The surface covered by this nanobody is a mixture of short helices, strands and connecting loops, with aromatic side chains lying among polar and charged ones. It belongs to a flavin reductase like domain-containing protein from the Terrabacteria group.

Target sequence: MDLTAFFTMSYGLYVVSSEADGLKAGCIINTATQVTAEPPRMMVAVHKDNVTADVIARAGKFAVTAIDKTADMPYIGNFGFRSSNTFDKFEKYGEERTGNGCPYSPQHICAVFSCDLIETVDVGTHYLFIGDVVEAERVSDEEPLTYSYYHSTLKGKTPPKASSYQA

Starting nanobody: EVQLVESGGGLVQPGGSLTLSCAASGFTFSDYDNAWYRQAPGKKRELVAGIFTGGNTDYDDSVKGRFTISRDNAKNSVYLQMNSLRAEDTAVYYCARDKDGIPLDGAFVWGQGTLVTVSS

Folding the sequences together gives this model.
């Protein structure tokens, strides 16, 4: 199996977030996509060991935010290196709420989606959460952060600036 | 077998310095992000510092300016240089592996830990 073949897949970079029983949770994923247009439905894949997976399952809802190119590596580390069990991931970059009550962080994002959970599929190491999209909003004109750009440019030491990147 | 082995812990006086090392084996080290976490008695494990595959870093505010995380892909090793140590830095320090939180590559792998005691 040639594992480099998976690098041809196109992904964005997202935070998926939710709250249950007073616990707010969020994590970085690249595996978010719209799966149907009418009704609008999305899926996200979350590792079973991530606290966020349990929180989504208990809450029955989740938010997805599309990270934009203004994000830097400390922003990614805030959601990626920390556990929601021991750290309030929404303190440093702020917290807002979707109409269905999910927390999300408003900085460095270009879109917000809120979803009501309709199906959970166990795919081994991960759950696949499928949701009805009940809100979708473009919140800035900044370009979305792609997974390809994240690996090739942002992790490569020099974060892009929103007004000066290209080429 | 995936393994992370920490070393370099010990007893040190306040204001002192210590270097922790983490030797990794059983996986392609250069493909993964790494972090140091710590757990003080009676507390939950918390991030100290993370380092991404490209060399960018993220520090907890409590250690910023005093601690430095680094990695050496040739030696499959991650390091934590701790300077200006304080009593509140007393904890068991754990090395961890992660990959961007990307679901396809799995969850954290943890080492056994190394004890750092800061006491006069």
């Amino acid at each position: 199996m040639d594992l480099t073949a998976f690098f041809t897949m196109s992904y964005g970079l997202y935070v998926v977030s939710s709250e249950a029983d007073g616990l707010k949770a969020g994590c970085i994923i690249n595996t978010a996509t719209q799966v149907t247009a009418e009704p609008p439905r999305m899926m996200v894949a979350v590792h079973k060991d991530n606290v966020t997976a349990d929180v989504i399952a208990r809450a029955g809802k989740f938010a997805v935010t599309a990270i934009d190119k203004t994000a830097d590596m400390p922003y990614i580390g805030n959601f990626g290196f920390r556990s929601s069990n021991t750290f309030d991931k929404f303190e440093k970059y702020g917290e807002e709420r979707t109409g269905n009550g999910c927390p999300y962080s408003p900085q460095h994002i270009c879109a917000v989606f809120s979803c009501d959970l309709i199906e959970t599929v166990d795919v081994g190491t991960h759950y696949l959460f499928i949701g009805d999209v009940v809100e979708a909003e473009r919140v800035s004109d900044e370009e979305p952060l792609t997974y390809s750009y994240y690996h090739s440019t942002l992790k490569g030491k020099t974060p892009p600036k929103a007004s000066s990147y290209q080429a | 077998e995936v393994q992370l082995v920490e070393s370099g812990g010990g007893l040190v006086q306040p204001g002192g310095s210590l270097t922790l090392s983490c030797a990794a084996s059983g996986f392609t080290f250069s493909d993964y992000d790494n972090a140091w976490y710590r757990q003080a008695p009676g507390k939950k494990r918390e991030l100290v510092a993370g380092i991404f595959t490209g060399g960018n870093t993220d520090y907890d505010d409590s250690v910023k300016g005093r601690f430095t995380i680094s990695r050496d892909n040739a030696k499959n090793s991650v390091y934590l240089q701790m300077n200006s140590l304080r009593a509140e830095d007393t904890a068991v320090y754990y090395c961890a592996r992660d990959k961007d939180g990307i679901p396809l590559d799995g969850a954290f792998v943890w080492g056994q830990g190394t004890l750092v005691t800061v006491s006069s």

All structures and binding outcomes here are computed, and none is measured. Numbering is sequential along each chain and follows no antibody scheme. Each round compares a variant with the baseline, the best design up to that point.

In round 1, D100G can be thought of as neutral for predicted binding. Neither residue at this CDR3 position holds a stable contact with the target. Further along the loop, binder L104 comes to rest on target G80, and the backbone of binder D105 hydrogen-bonds to target N50, but without net benefit. The starting design remains the baseline.

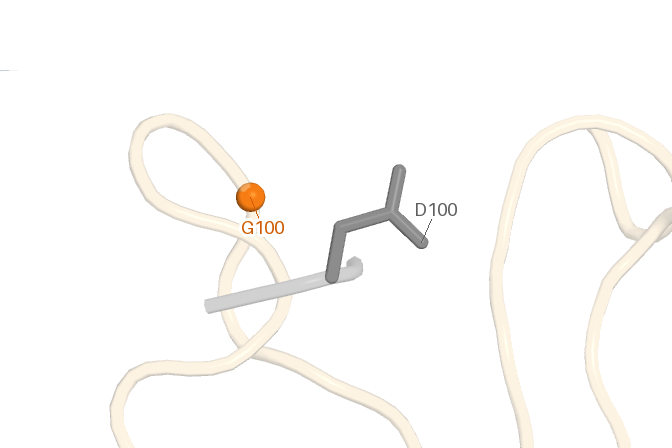
D100G, with the old binder laid onto the new pose, the old side chain gray and the new residue orange; target residues, blue in close-ups, are too distant to appear. Here and below, any dashes link polar atoms that lie close in one sampled model; some don't hold up in repeat predictions, and the text doesn't count them.

In round 2, the D33F and D100L changes severely hurt predicted binding. Binder D33, in CDR1, originally lies against target F81 and forms a salt bridge with target K155, whereas binder D100 has no regular partner. The variant cannot be placed reliably. Losing the charge that pairs with K155 is a plausible cause, although the two mutations are not separated.

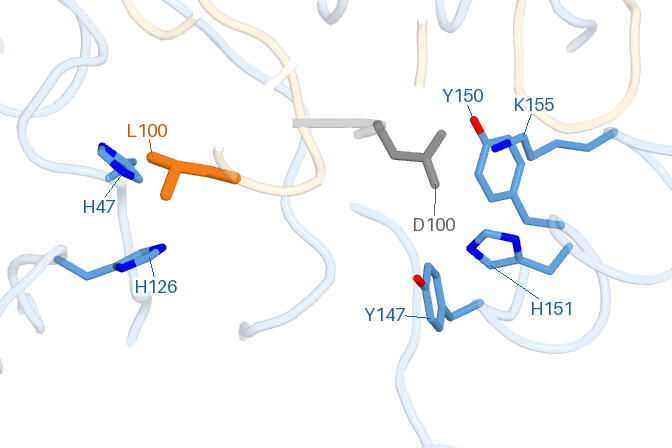
D100L, laid onto the earlier design's pose, with target H47, H126, Y147, Y150, H151 and K155.

Round 3, D58W with Y59V in CDR2, amounts to a predicted setback. In the baseline, binder D58 sits against target G77 and pairs with target R82, which binder Y59 only grazes. Tryptophan cannot make that salt bridge and needs much more room, but without a dependable model of the variant, either explanation remains an inference.

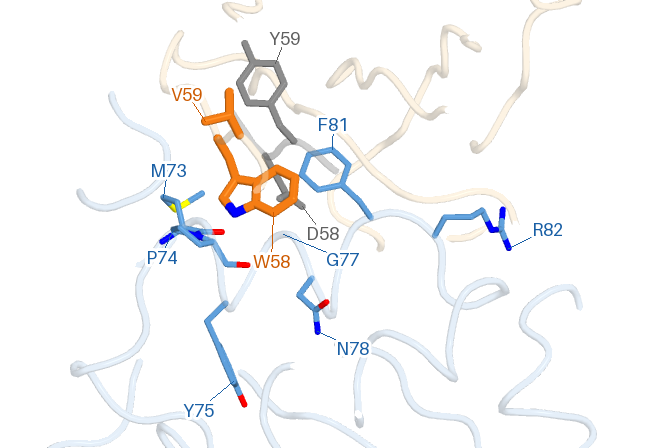
D58W and Y59V, with target residues including G77, F81 and R82.

F29L with G106N, in round 4, is best read as a downgrade to predicted binding. Neither binder F29 in CDR1 nor G106 in CDR3 has a persistent target contact, and the variant's placement is uncertain, so contacts do not explain the loss. Either mutation might disturb the shape of its loop.

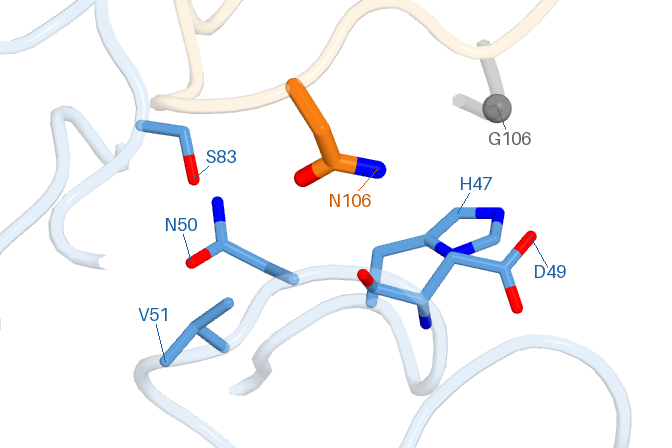
G106N, laid onto the earlier design's pose, with target H47, D49, N50, V51 and S83.

The L104S change in round 5 helps predicted binding. The CDR3 leucine has no lasting contact, whereas the serine makes a backbone-to-backbone hydrogen bond with target G80. The pose shifts, bringing binder K99 against target H47, binder I102 against target I28, and binder D100 into a hydrogen bond with target H126. A small polar residue probably lets the whole loop settle closer. L104S enters the baseline.

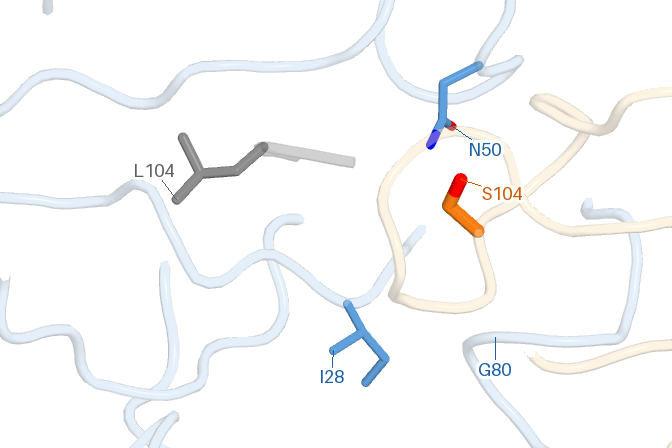
L104S, with the old binder laid onto the new pose, beside target I28, N50 and G80.

The verdict on G106Y in round 6 is a predicted setback. The glycine only brushes target D49, and the tyrosine does no more with target H47 and H126. As the pose moves, binder K99 loses its packing on H47 and its salt bridge with D49, and binder D100 loses its bond to H126. Binder K64 also approaches the like-charged target K92. Together with round 4, this suggests that the loop needs the small size or flexibility of glycine here.

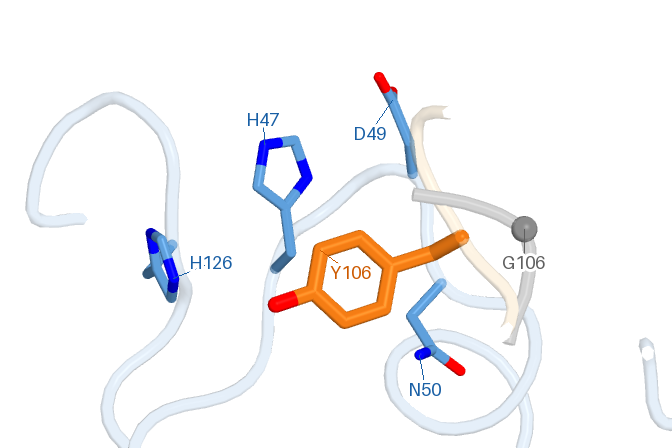
G106Y with target H47, D49, N50 and H126.

I51P with Y59T, in round 7, represents a large downgrade to modelled binding. Binder I51 scarcely reaches target F81, while the proline meets target M73, G77 and F81. However, neighbouring binder F52 loses its hold on target M73, I76 and F81, and the threonine lacks the backbone hydrogen bond that binder Y59 makes to target R82. New polar contacts elsewhere do not compensate. Proline may distort CDR2, although Y59T could share the blame.

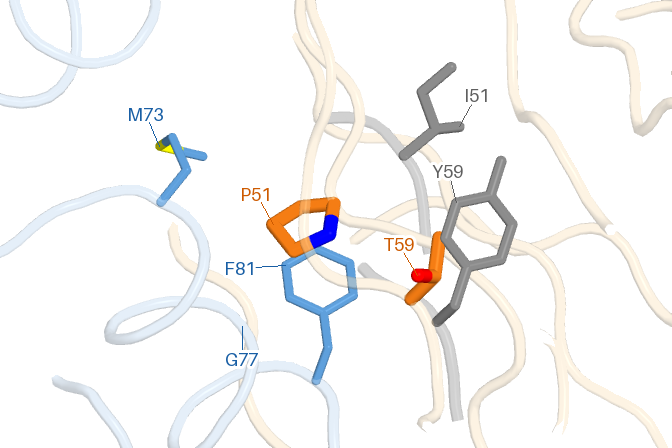
I51P and Y59T with target M73, G77 and F81.

The Y59F change in round 8 is neutral for predicted binding. Phenylalanine preserves the backbone hydrogen bond to target R82, which suggests that the tyrosine hydroxyl is dispensable. The baseline keeps Y59.

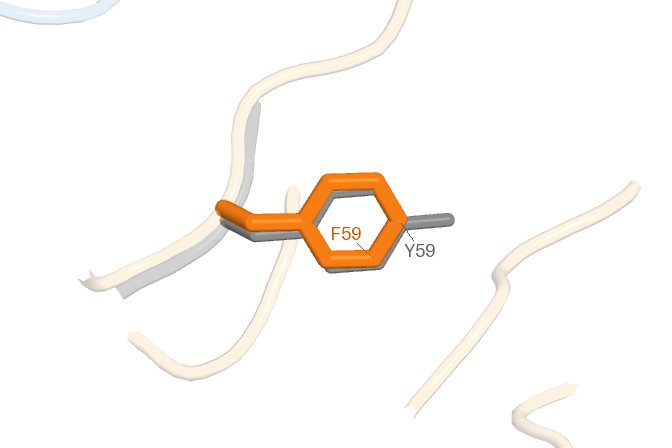
Y59F, with no target residue near enough to be drawn.

Round 9, N56D with P103F, amounts to a predicted improvement. Binder position 56, in CDR2, rests on target M73 before and after. In CDR3, the phenylalanine exchanges proline's contacts with target G80 and F81 for one with target I28. In the shifted pose, binder D58 reaches F81 and binder D105 bonds to the backbone of target T52, while binder A107 leaves target H47. Neither mutation can be credited alone, and both join L104S in the baseline.

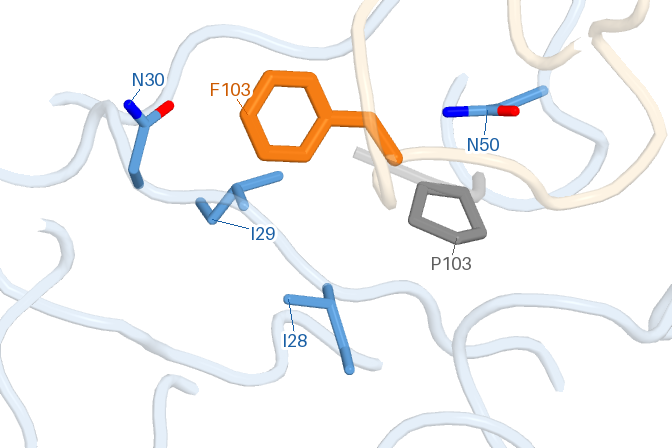
P103F, with the old binder laid onto the new pose, beside target I28, I29, N30 and N50.

In round 10, D56E with A107P can be regarded as a downgrade to expected binding. Glutamate still lies on target M73, but the CDR3 proline retains only target D49 of alanine's contacts with D49 and N50. Hydrogen bonds from binder D100 to target H126 and from binder D105 to the target T52 backbone also disappear. Proline may constrain the loop unfavourably, though a cost from the longer acid is not excluded.

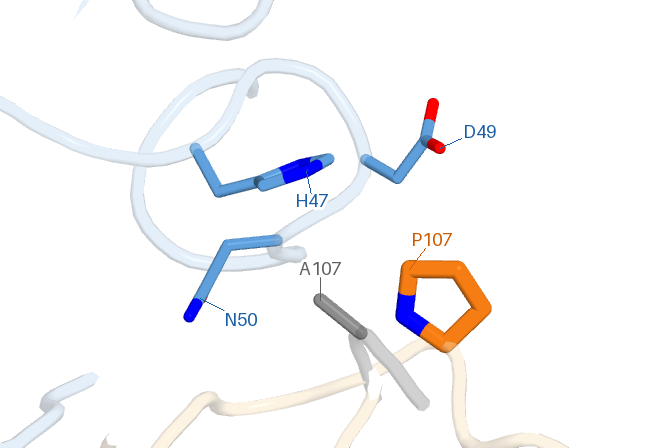
A107P with target H47, D49 and N50.

The T28R and D105Y changes in round 11 hurt predicted binding. Binder position 28, in CDR1, has no consistent partner in either form. Binder D105, by contrast, hydrogen-bonds with target N50, V51, T52 and S84 and forms a salt bridge with target K89. Tyrosine gives up this network and merely skims target G80 and F81. The likeliest reading is that a bulky neutral ring cannot replace a compact carboxylate in this polar site.

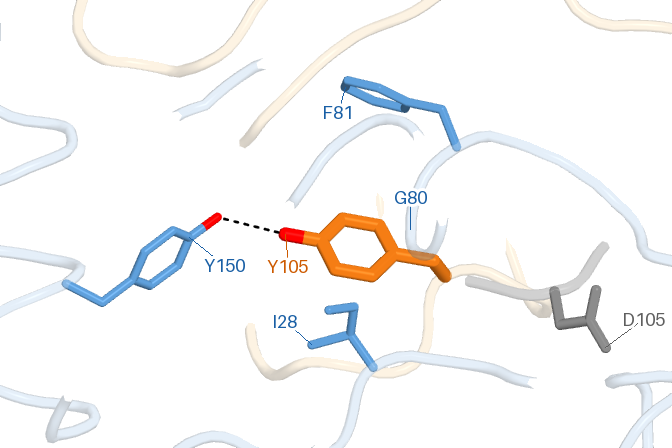
D105Y, with the old binder laid onto the new pose, beside target I28, G80, F81 and Y150.

The result for D58N with F103P in round 12 is a predicted improvement. Asparagine keeps aspartate's packing on target G77 and F81 and adds a hydrogen bond to the backbone of target P74, while the salt bridge with target R82 passes to binder D60 in the framework. The restored proline leaves target I28 for G80 and F81, and the backbone of binder G101 bonds to target H151. These gains appear to outweigh lost contacts, including those of binder D105 with target N50. Both mutations are carried forward, their separate contributions unresolved.

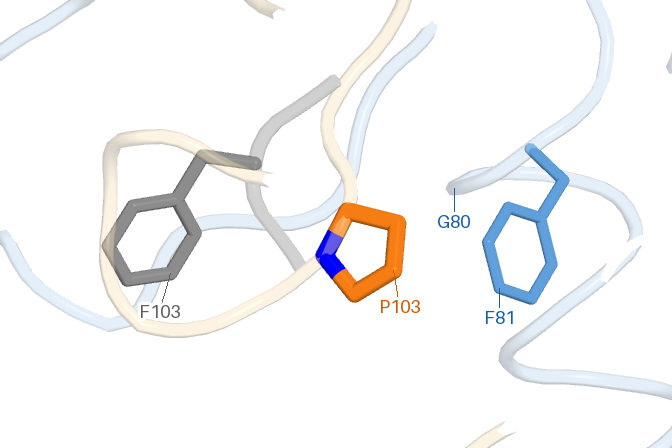
F103P, with the old binder laid onto the new pose, beside target G80 and F81.

D100H, in round 13, counts as a downgrade to predicted binding. Histidine replaces aspartate's hydrogen bond to target H126 with simple packing, and its backbone bonds to target Y147. Binder D105 also shifts its packing from target V51 to N50. The H126 bond may be useful once the loop is positioned to make it, which would explain why glycine is tolerated in round 1, where that bond is absent.

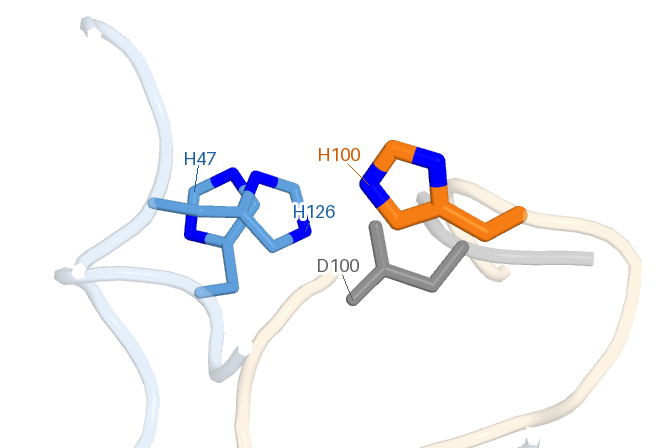
D100H with target H47 and H126.

In round 14, the D33V and A107V changes greatly hurt computed binding. Binder V33 touches target F81 but cannot keep the salt bridge with target K155. Binder V107 retains target H47 while losing alanine's contacts with target D49 and N50. The pose shifts, and binder K99 parts from H47 and D49. As in round 2, a hydrophobic residue at position 33 accompanies a large loss, but again alongside another mutation.

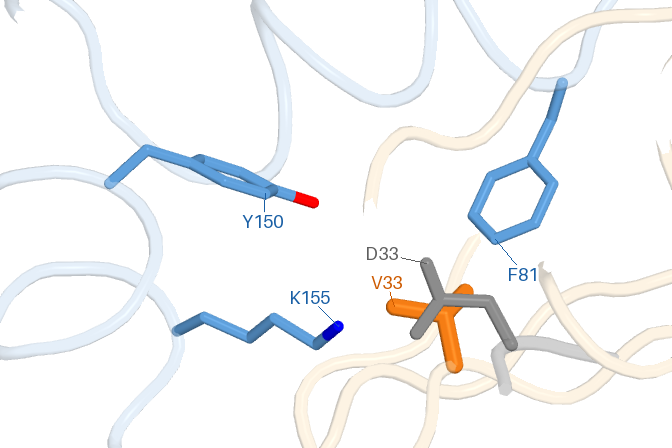
D33V with target F81, Y150 and K155.

Round 15, K99A with D105N, amounts to a large predicted setback. Alanine forfeits lysine's packing on target H47 and its salt bridge with target D49. Asparagine leaves the site formed by target V51, T52, S84 and K89, bonding instead to target I28 and T31. In the altered pose, binder S104 loses its bonds to target N50. Removing both charges probably unseats CDR3.

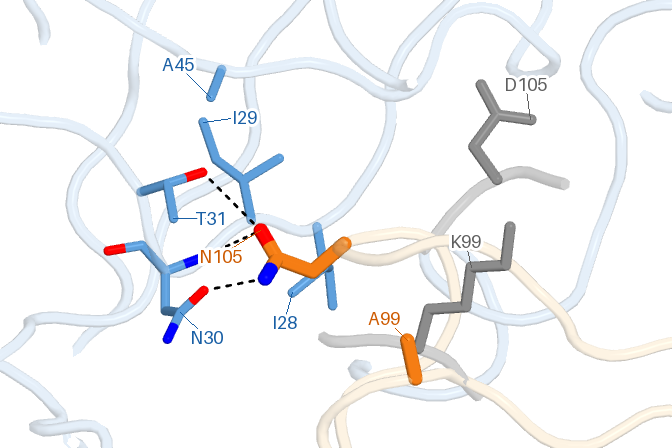
D105N and K99A, with the old binder laid onto the new pose, beside target I28, I29, N30, T31 and A45.

The best design overall is that of round 12, which is predicted to bind far better than the start and differs from it by N56D, D58N and L104S.

Final nanobody: EVQLVESGGGLVQPGGSLTLSCAASGFTFSDYDNAWYRQAPGKKRELVAGIFTGGDTNYDDSVKGRFTISRDNAKNSVYLQMNSLRAEDTAVYYCARDKDGIPSDGAFVWGQGTLVTVSS

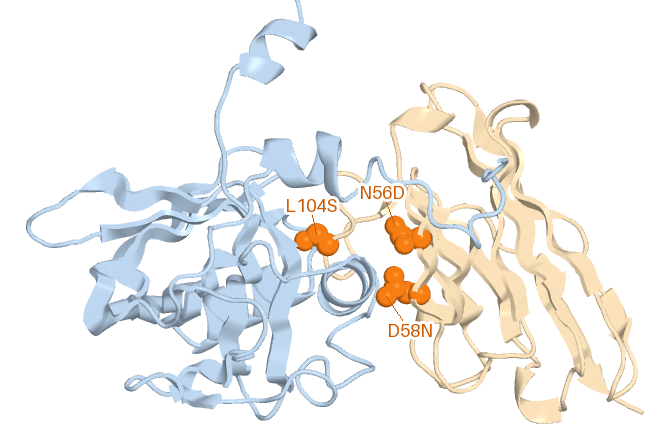
The whole final complex, with the target pale blue, the binder pale orange and side chains that differ from the start as orange spheres.

The predictions favor a binder that surrounds target F81 with nonpolar side chains, here A35, L47, F52, P103 and F108, with F52 also covering target M73 and I76. Around this patch they favor complementary charges: binder D33 with target K155, binder D60 with target R82, binder K99 with target D49, and binder D105 with target K89. In CDR2, the preferred combination has short polar residues at positions 56 and 58, and either tyrosine or phenylalanine serves at 59.

In CDR3, the models prefer an aspartate at 100 facing target H126, a small polar serine at 104, and an aspartate at 105 bonded to target T52 and S84, followed by glycine and alanine. They argue against bulk at 106 and, with less certainty because the mutations come in pairs, against hydrophobic residues at 33, proline at 51, tryptophan at 58, proline or valine at 107, and loss of the charges at 99 and 105.